# Mutating a minibinder along the edge of a Bet v I family protein

The surface covered by this binder had two parts: an exposed β-strand at the target's N-terminus and the face of a neighboring helix. The target was a Bet v I/Major latex protein domain-containing protein from Ranunculaceae, possibly a single domain of it, and the binder had 64 residues. All structures and binding outcomes described here were computed, and none was measured.

Target sequence: MRGHVESEYEVAVSADEIWAVYSSPDLPRLIVKLMPTRYQKIDVLEGDGTEGTIIRNYLVPANPQPLTWNEKFIKIDNKTRTKVLEGGWLDMGFTLYENIFTVIKKDKNSCIITQRTVFDVAEEFESNASLISSSWAMARAVANYVIQNHDQDGISCPCKNCKNLNNESCGTVHHCLQAILERKIL

Starting binder: EPLYFRVRVVRRKGDRVRVVVIEGYAESAEEFKRRTDPIIADFIRRPPGDLSIRIKLRPAPPRQ

The two are predicted to dock like this:
């Protein structure tokens, strides 16, 4: 069975703030802190959290899904705010398993967080596709994290000159936001 | 936390298309999953065809 599962979560947080979290090299550590009832730990097996990184996820026991699987960060594209993870549930009868995360700007202070799982599963294992049916929990956890940091410290670009910079400064703004959020995690 | 949700499930094989749409409000993520998971799972168990699931979620306003 070939198919996809797509979830969209609308949030009153800017696309750049959400993307700074998703694209962060420190995201594996953050996810464990934000979702401790789901993730026991996430190990970085290879790489530094950027494109080409391989992670191993360890879930808290009590899920019907596999407790441990590997994923590779095969794409992190700041221009499209897209991150692609490959791998995972191959011992569950999947011959294709990709997770595509995209953050779509809606308004200045709002965005849509999407996750699209593209899969191909052997016919005798088709019921395992139901384990993919909800991937919005991470989007909700990330959004709440950003909102909470807004309320505590007021999130803004630490670069005081960002308002006066041209289009070349857009990448600099993203870097500033990512650095702030990573520092607050630590 | 209250949620607005819309779920669209499609099975396609050739000219045969089955569509189920589930829309509403749930008081929590657990309620959303409890109400929708059985329907989605039943639809998945009904081969044949390629599967498409779209889930739209947003926080709901506080109840009055």
């Amino acid at each position: 069975m070939r198919g996809h599962v797509e979830s969209e979560y609308e949030v009153a947080v800017s696309a750049d703030e959400i993307w700074a979290v998703y694209s962060s090299p420190d995201l594996p550590r953050l996810i464990v802190k934000l979702m401790p009832t789901r993730y026991q730990k996430i190990d970085v097996l290879e790489g530094d959290g950027t494109e080409g990184t391989i992670i191993r996820n360890y879930l808290v026991p009590a899920n019907p899904q596999p407790l441990t699987w590997n994923e590779k960060f095969i794409k992190i594209d700041n221009k499209t705010r897209t991150k692609v993870l490959e791998g995972g549930w191959l011992d569950m009868g999947f011959t294709l398993y990709e997770n595509i995360f995209t953050v779509i700007k809606k308004d200045k202070n709002s965005c849509i967080i999407t996750q699209r799982t593209v899969f191909d599963v052997a016919e005798e294992f088709e019921s395992n596709a139901s384990l993919i049916s909800s991937s919005w929990a991470m989007a909700r956890a990330v959004a709440n994290y950003v909102i909470q940091n807004h309320d505590q410290d007021g999130i803004s670009c630490p670069c005081k000159n960002c308002k006066n910079l041209n289009n070349e400064s857009c990448g600099t703004v993203h870097h500033c936001l990512q650095a702030i959020l990573e520092r607050k995690i630590l | 936390e209250p949620l607005y949700f819309r779920v669209r499930v499609v099975r396609r094989k050739g000219d045969r298309v089955r569509v189920v749409v589930i829309e509403g409000y749930a008081e929590s993520a657990e309620e959303f999953k409890r109400r929708t998971d059985p329907i989605i799972a039943d639809f998945i168990r009904r081969p044949p065809g390629d599967l498409s699931i779209r889930i739209k979620l947003r926080p709901a306003p506080p109840r009055q």

The binder's third strand paired with the target's strand, with Leu51, Ile53, Ile55 and Leu57 making backbone hydrogen bonds from target Arg2 to Glu10. The binder's helix lay against the target's helix, placing Ala29, Phe32 and Lys33 on target Trp136, and Ile44 on target Ala129 and Ser130. Each trial mutated the working design, the best so far, and was compared with it. Mutations always refer to the binder.

## The paired strands

Trial 1 made L57V. Leu57 had hydrogen-bonded through its backbone to target Glu8 and Glu10 while packing against Tyr9 and Trp136. For this variant, the interface was predicted to bind better, and it became the working design. Val57 kept those contacts, and binder Leu3 now reached Trp136. Valine's β-branched side chain favors strand geometry, which may have helped.

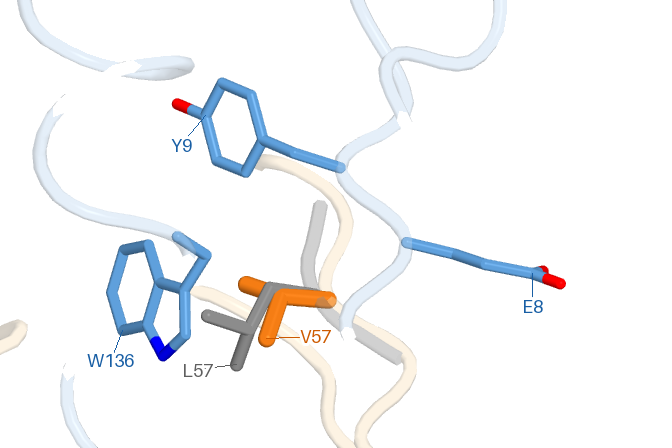
L57V beside target Glu8, Tyr9 and Trp136, with the old side chain gray, the new one orange and target residues blue. Each close-up shows one of several predicted models, with close polar atoms joined by dashes; some don't hold up in repeat predictions, and the text doesn't count them.

Trial 2 made R11V/S52D/I53L/R54L. Arg11 and Arg54 had formed salt bridges with target Glu126 and Glu8, respectively. Ser52 had hydrogen-bonded to target His4, and Ile53 had paired with His4 and Glu6 while touching Val5. Predicted binding weakened relative to the working design. The binder adopted a different pose, with no stable target contact at any mutated position. Removing positive charge and adding an aspartate near an acidic strand was a plausible cause, though no mutation was tested alone.

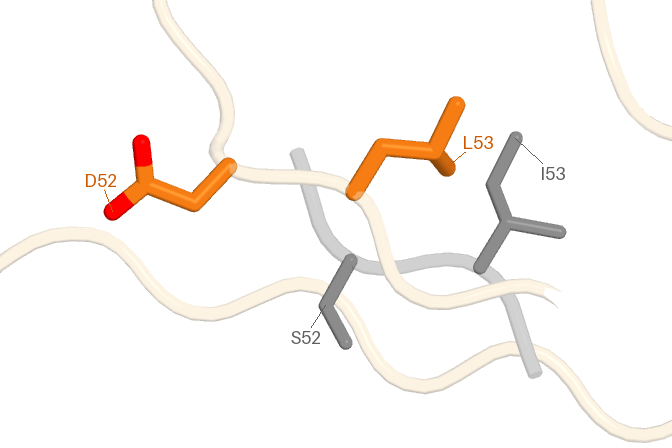
I53L and S52D, with the earlier binder superimposed on the new pose and no target residue near enough to draw.

## Around the target's tryptophan

Trial 3 made R11K/E23A/K33A/V57L. Arg11 had its salt bridge to target Glu126, Glu23 had no lasting contact, Lys33 only grazed target Ser133 and Ser134, and Val57 lay against Tyr9 and Trp136. The combination seemed to help predicted binding, and all four mutations were carried forward. Ala33 packed on Trp136, Leu57 kept valine's contacts, and Lys11 merely brushed target Met1. Binder Ile55 gained Trp136 and Ala29 gained Arg140, while Leu3 lost Trp136. Closer nonpolar packing around the tryptophan may have outweighed the lost salt bridge.

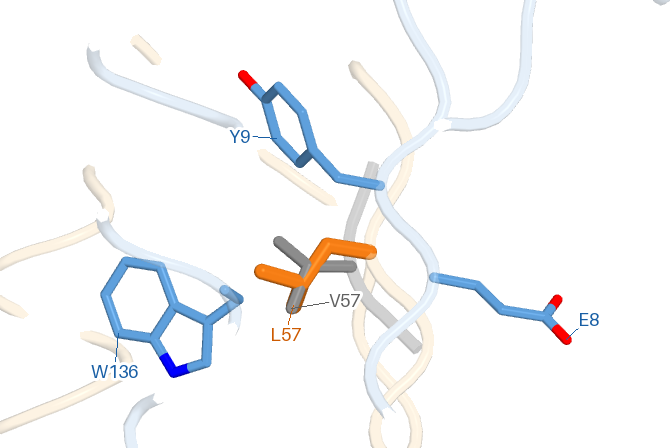
V57L with target Glu8, Tyr9 and Trp136.

Trial 4 made D37T/D50Q/L57Y. Asp37 had no persistent target contact, Asp50 rested on target Arg2 and hydrogen-bonded to its backbone, and Leu57 occupied its site by Tyr9 and Trp136. This variant was predicted to bind far worse and was dropped. It could not be placed reliably on the target. Tyrosine might have crowded the two aromatic rings, but the loss of either aspartate could also have mattered.

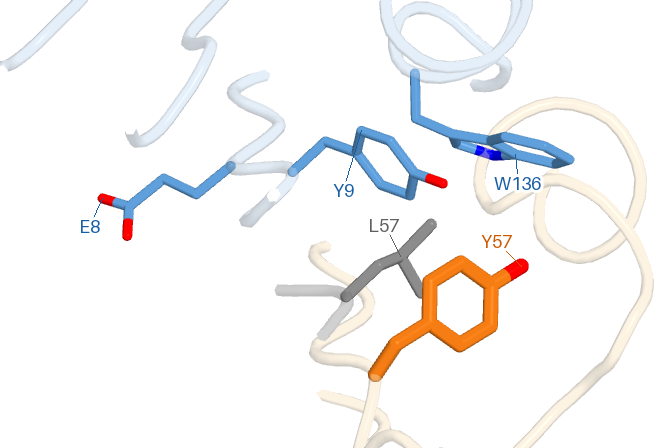
L57Y near target Glu8, Tyr9 and Trp136, with the variant superimposed on the earlier design's pose.

Trial 5 made E1M/A29P/A41E. Glu1 and Ala41 had no regular partners on the target, whereas Ala29 packed against Trp136 and Arg140. Computed binding fell below that of the working design. Pro29 retained both contacts, Met1 reached target Tyr9, and Glu41 grazed Ser133, but binder Leu51 lost its packing on the target's Met1. These small shifts offered no clear explanation.

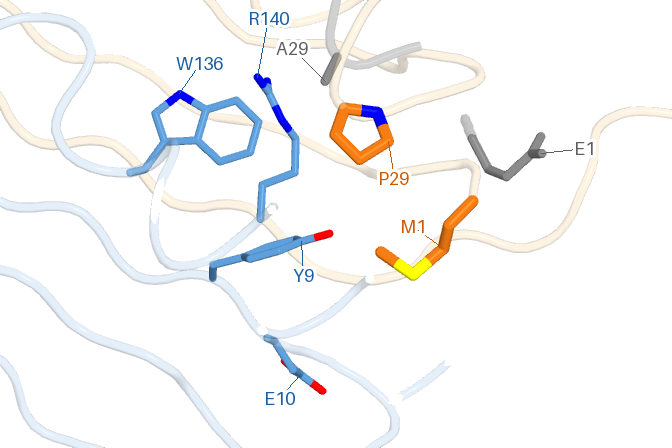
A29P and E1M with target Tyr9, Glu10, Trp136 and Arg140.

Trial 6 made D50E/R54W/L57T. The original residues had engaged target Arg2, the Glu8 carboxylate, and the Tyr9 and Trp136 rings, respectively. The mutations appeared to hurt predicted binding severely. Glu50 still packed on Arg2, and Trp54 lay on His4 and Glu6 in place of the salt bridge. Thr57 kept the strand pairing and Tyr9 but lost Trp136. Binder Ile55 also lost Trp136 and Ala29 lost Arg140, although Pro59 gained Tyr9. A polar threonine may have covered the tryptophan poorly.

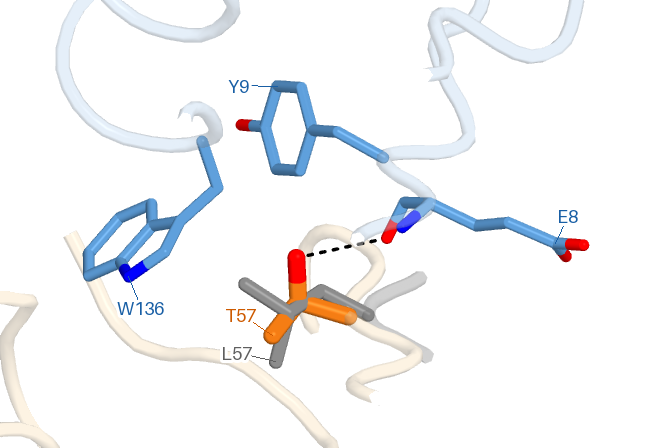
L57T with target Glu8, Tyr9 and Trp136.

## The binder's helix and the start of its third strand

Trial 7 made A29Y/G49L/L51N. Ala29 had touched target Trp136 and Arg140, Gly49 had skimmed Met1, and Leu51 had packed on Met1 and Phe119 while pairing with Arg2 and His4. The resulting interface was predicted to bind far worse. In a different pose, Tyr29 contacted Trp136, Ala137 and Arg140, but Leu49 and Asn51 had no stable contacts. Losing leucine's hydrophobic anchor, stiffening the loop or adding bulk at position 29 could each have displaced the binder.

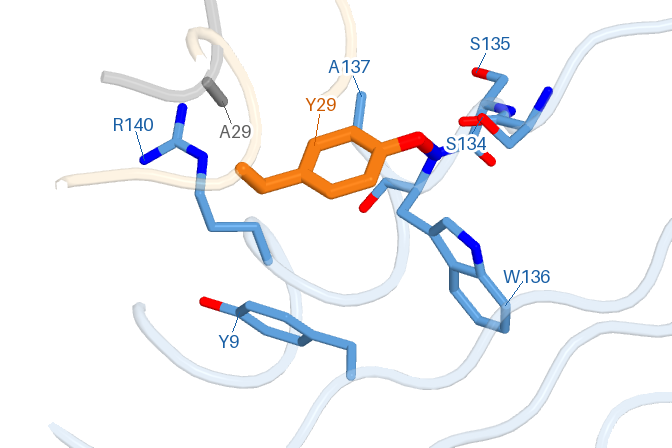
A29Y with target Tyr9, Ser134, Ser135, Trp136, Ala137 and Arg140.

Trial 8 made F32Y, at a residue that packed against target Trp136. Modelled binding weakened sharply relative to the working design. The pose shifted, and Tyr32 left the tryptophan and only brushed target Met1. The added hydroxyl probably lacked room or a hydrogen-bonding partner in the original site.

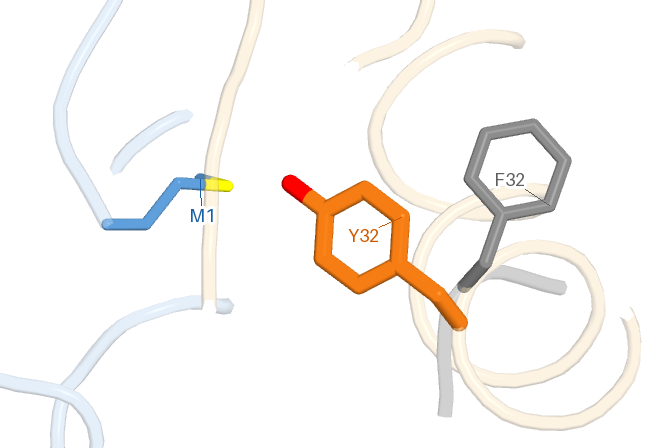
F32Y and target Met1, with the earlier binder superimposed on the new pose.

Trial 9 made A29S, where alanine had packed on target Trp136 and Arg140. The substitution seemed to hurt predicted binding. Ser29 still touched Trp136 and now hydrogen-bonded to Arg140. That bond may not have repaid the cost of drawing a hydroxyl out of water, and serine is also less favorable in helices.

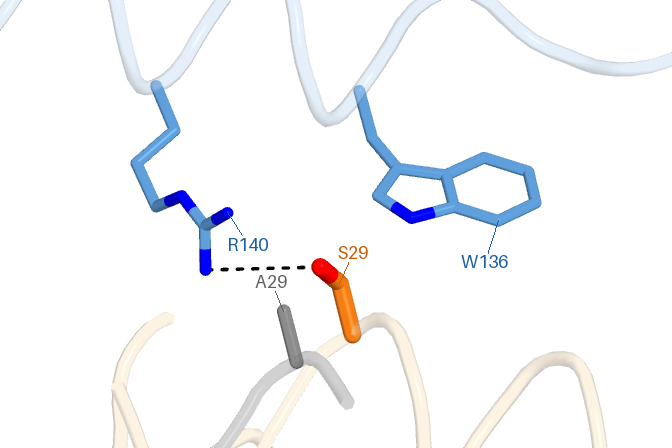
A29S with target Trp136 and Arg140.

Trial 10 made D37I, at a helix position with no lasting target contact. The variant was predicted to bind far worse. The pose changed, yet Ile37 found no partner either, so direct contacts did not explain the result. Asp37 might have supported the binder's own structure.

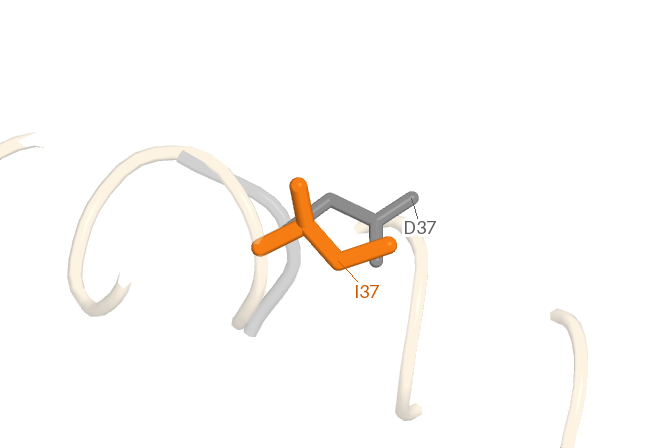
D37I, with the earlier binder superimposed on the new pose and no target residue close enough to show.

Trial 11 made D37S/D50Q/L51Y/S52P. Asp37 had no regular target partner, Asp50 engaged target Arg2, Leu51 paired with the strand and packed on Met1 and Phe119, and Ser52 hydrogen-bonded to His4. Computed binding fell far below that of the working design, and no reliable pose emerged. Proline lacks a backbone NH and can distort a strand, but it was only one of several possible causes.

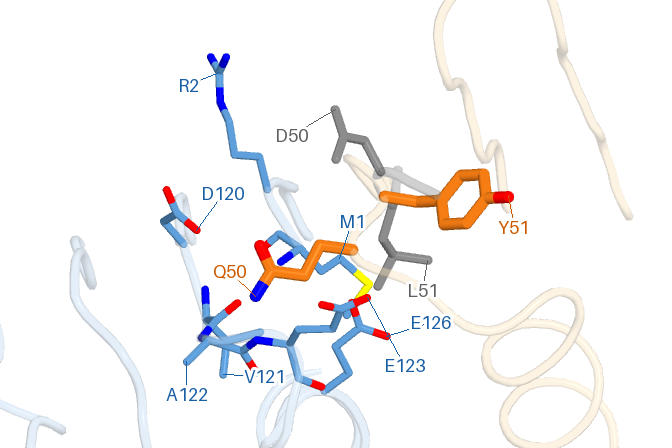
L51Y and D50Q, with the variant superimposed on the earlier design's pose, near target Met1, Arg2, Asp120, Val121, Ala122, Glu123 and Glu126.

## The strand and its flanking contacts

Trial 12 made D50E/R54Y/L57V. Asp50 had contacted target Arg2, Arg54 had formed a salt bridge with Glu8, and Leu57 had packed on Tyr9 and Trp136. The combination appeared to help predicted binding and became the working design. Glu50 packed on Arg2, Tyr54 both packed against and hydrogen-bonded to His4, and Val57 held both aromatic rings. Binder Leu3 regained Trp136, Ile44 added Met1 and Glu126, and Ala29 lost Arg140. Trial 6 had also contained D50E, so the contrast between them lay in tyrosine versus tryptophan at 54, valine versus threonine at 57, or both.

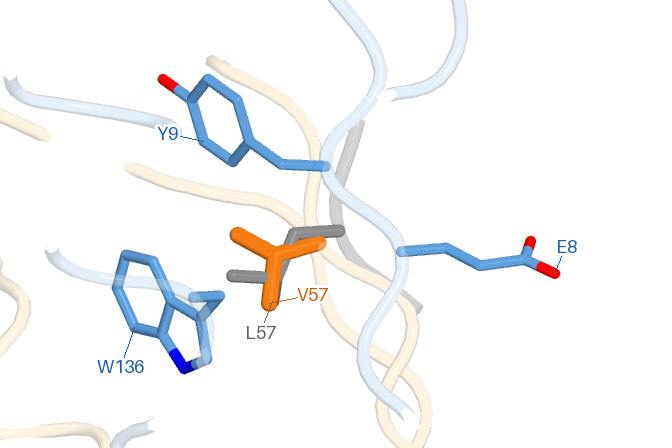
L57V with target Glu8, Tyr9 and Trp136.

Trial 13 made L51Y. Leu51 had packed on target Met1 and formed backbone hydrogen bonds with Arg2 and His4. For this variant, the interface was predicted to bind far worse. Tyr51 touched Met1, Phe119 and Ala129 but lost the bond to Arg2, while binder Ile44 lost Met1, Glu126 and Ala129. The ring seemed to gain its contacts at the expense of strand pairing and helix packing.

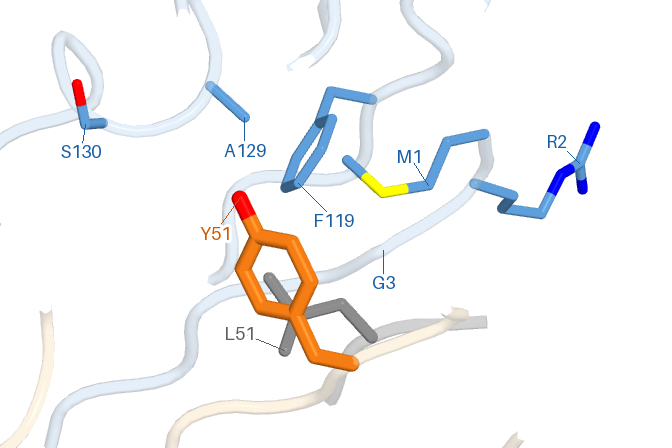
L51Y with target Met1, Arg2, Gly3, Phe119, Ala129 and Ser130.

Trial 14 made L3W in the binder's first strand, where leucine touched target Trp136. Predicted binding weakened greatly relative to the working design. Trp3 reached Trp136 and Arg140, and binder Ser28 gained Trp136. However, Phe32 lost Trp136, and Ile44 lost Met1 and Glu126. The bulky indole probably pushed the binder's helix out of position.

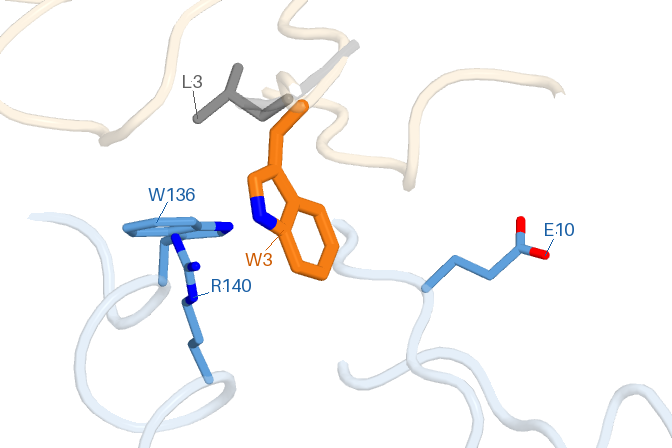
L3W with target Glu10, Trp136 and Arg140.

Trial 15 made I44R/I53M/Y54G. Ile44 had packed on target Met1, Glu126, Ala129 and Ser130, Ile53 had paired with the strand and touched Val5, and Tyr54 had engaged His4. The mutations seemed to hurt predicted binding badly. The pose changed, and none of the new residues held a target contact. Placing a charge at a packing site while making the strand more flexible could have loosened both parts of the interface.

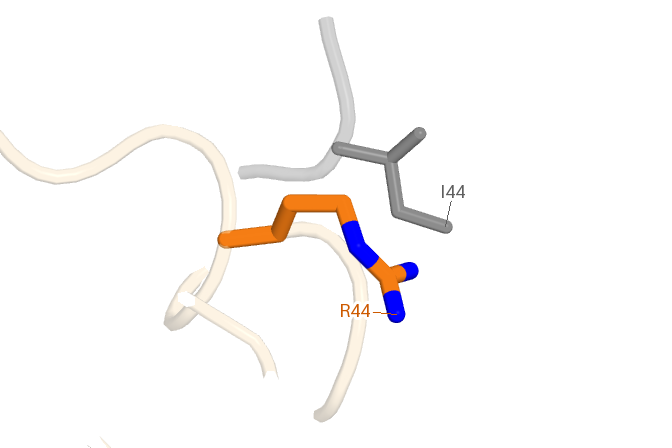
I44R, with the earlier binder superimposed on the new pose and no target residue within drawing range.

## What the target's surface favored

The best design came from trial 12 and differed from the start by R11K/E23A/K33A/D50E/R54Y/L57V. Its interface was modelled with confidence, and it was predicted to bind far better than the starting binder.

Final binder: EPLYFRVRVVKRKGDRVRVVVIAGYAESAEEFARRTDPIIADFIRRPPGELSIYIKVRPAPPRQ

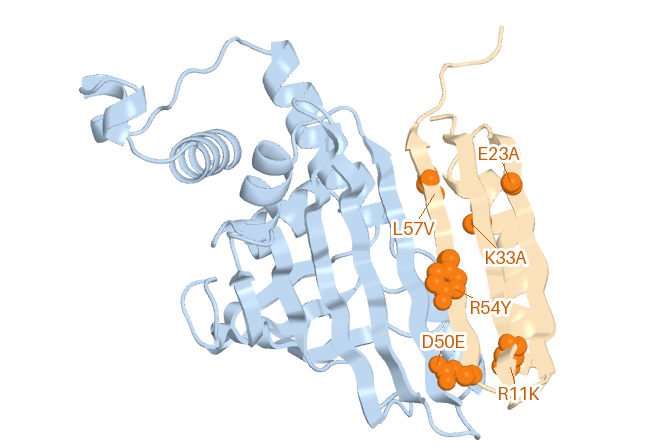
The final complex, with the target pale blue, the binder pale orange and side chains that differ from the start as orange spheres.

The predictions favored an intact strand pairing through binder positions 51, 53, 55 and 57, all with aliphatic side chains. Leucine suited position 51 by target Met1, and valine or leucine suited position 57 by Tyr9 and Trp136. Ser52 and Tyr54 supplied hydrogen bonds to target His4, although neither was tested alone.

Around target Trp136, the predictions favored closely fitted nonpolar residues: Leu3, Ala29 and Phe32. Binder Ile44 provided further packing near target Ala129 and Ser130. The changes to avoid were large aromatic rings at positions 3 and 51, added hydroxyls at 29 and 32, and isoleucine in place of Asp37. New contacts were no guarantee of better predicted binding, especially when they disturbed the strand pairing or the packing of the helix.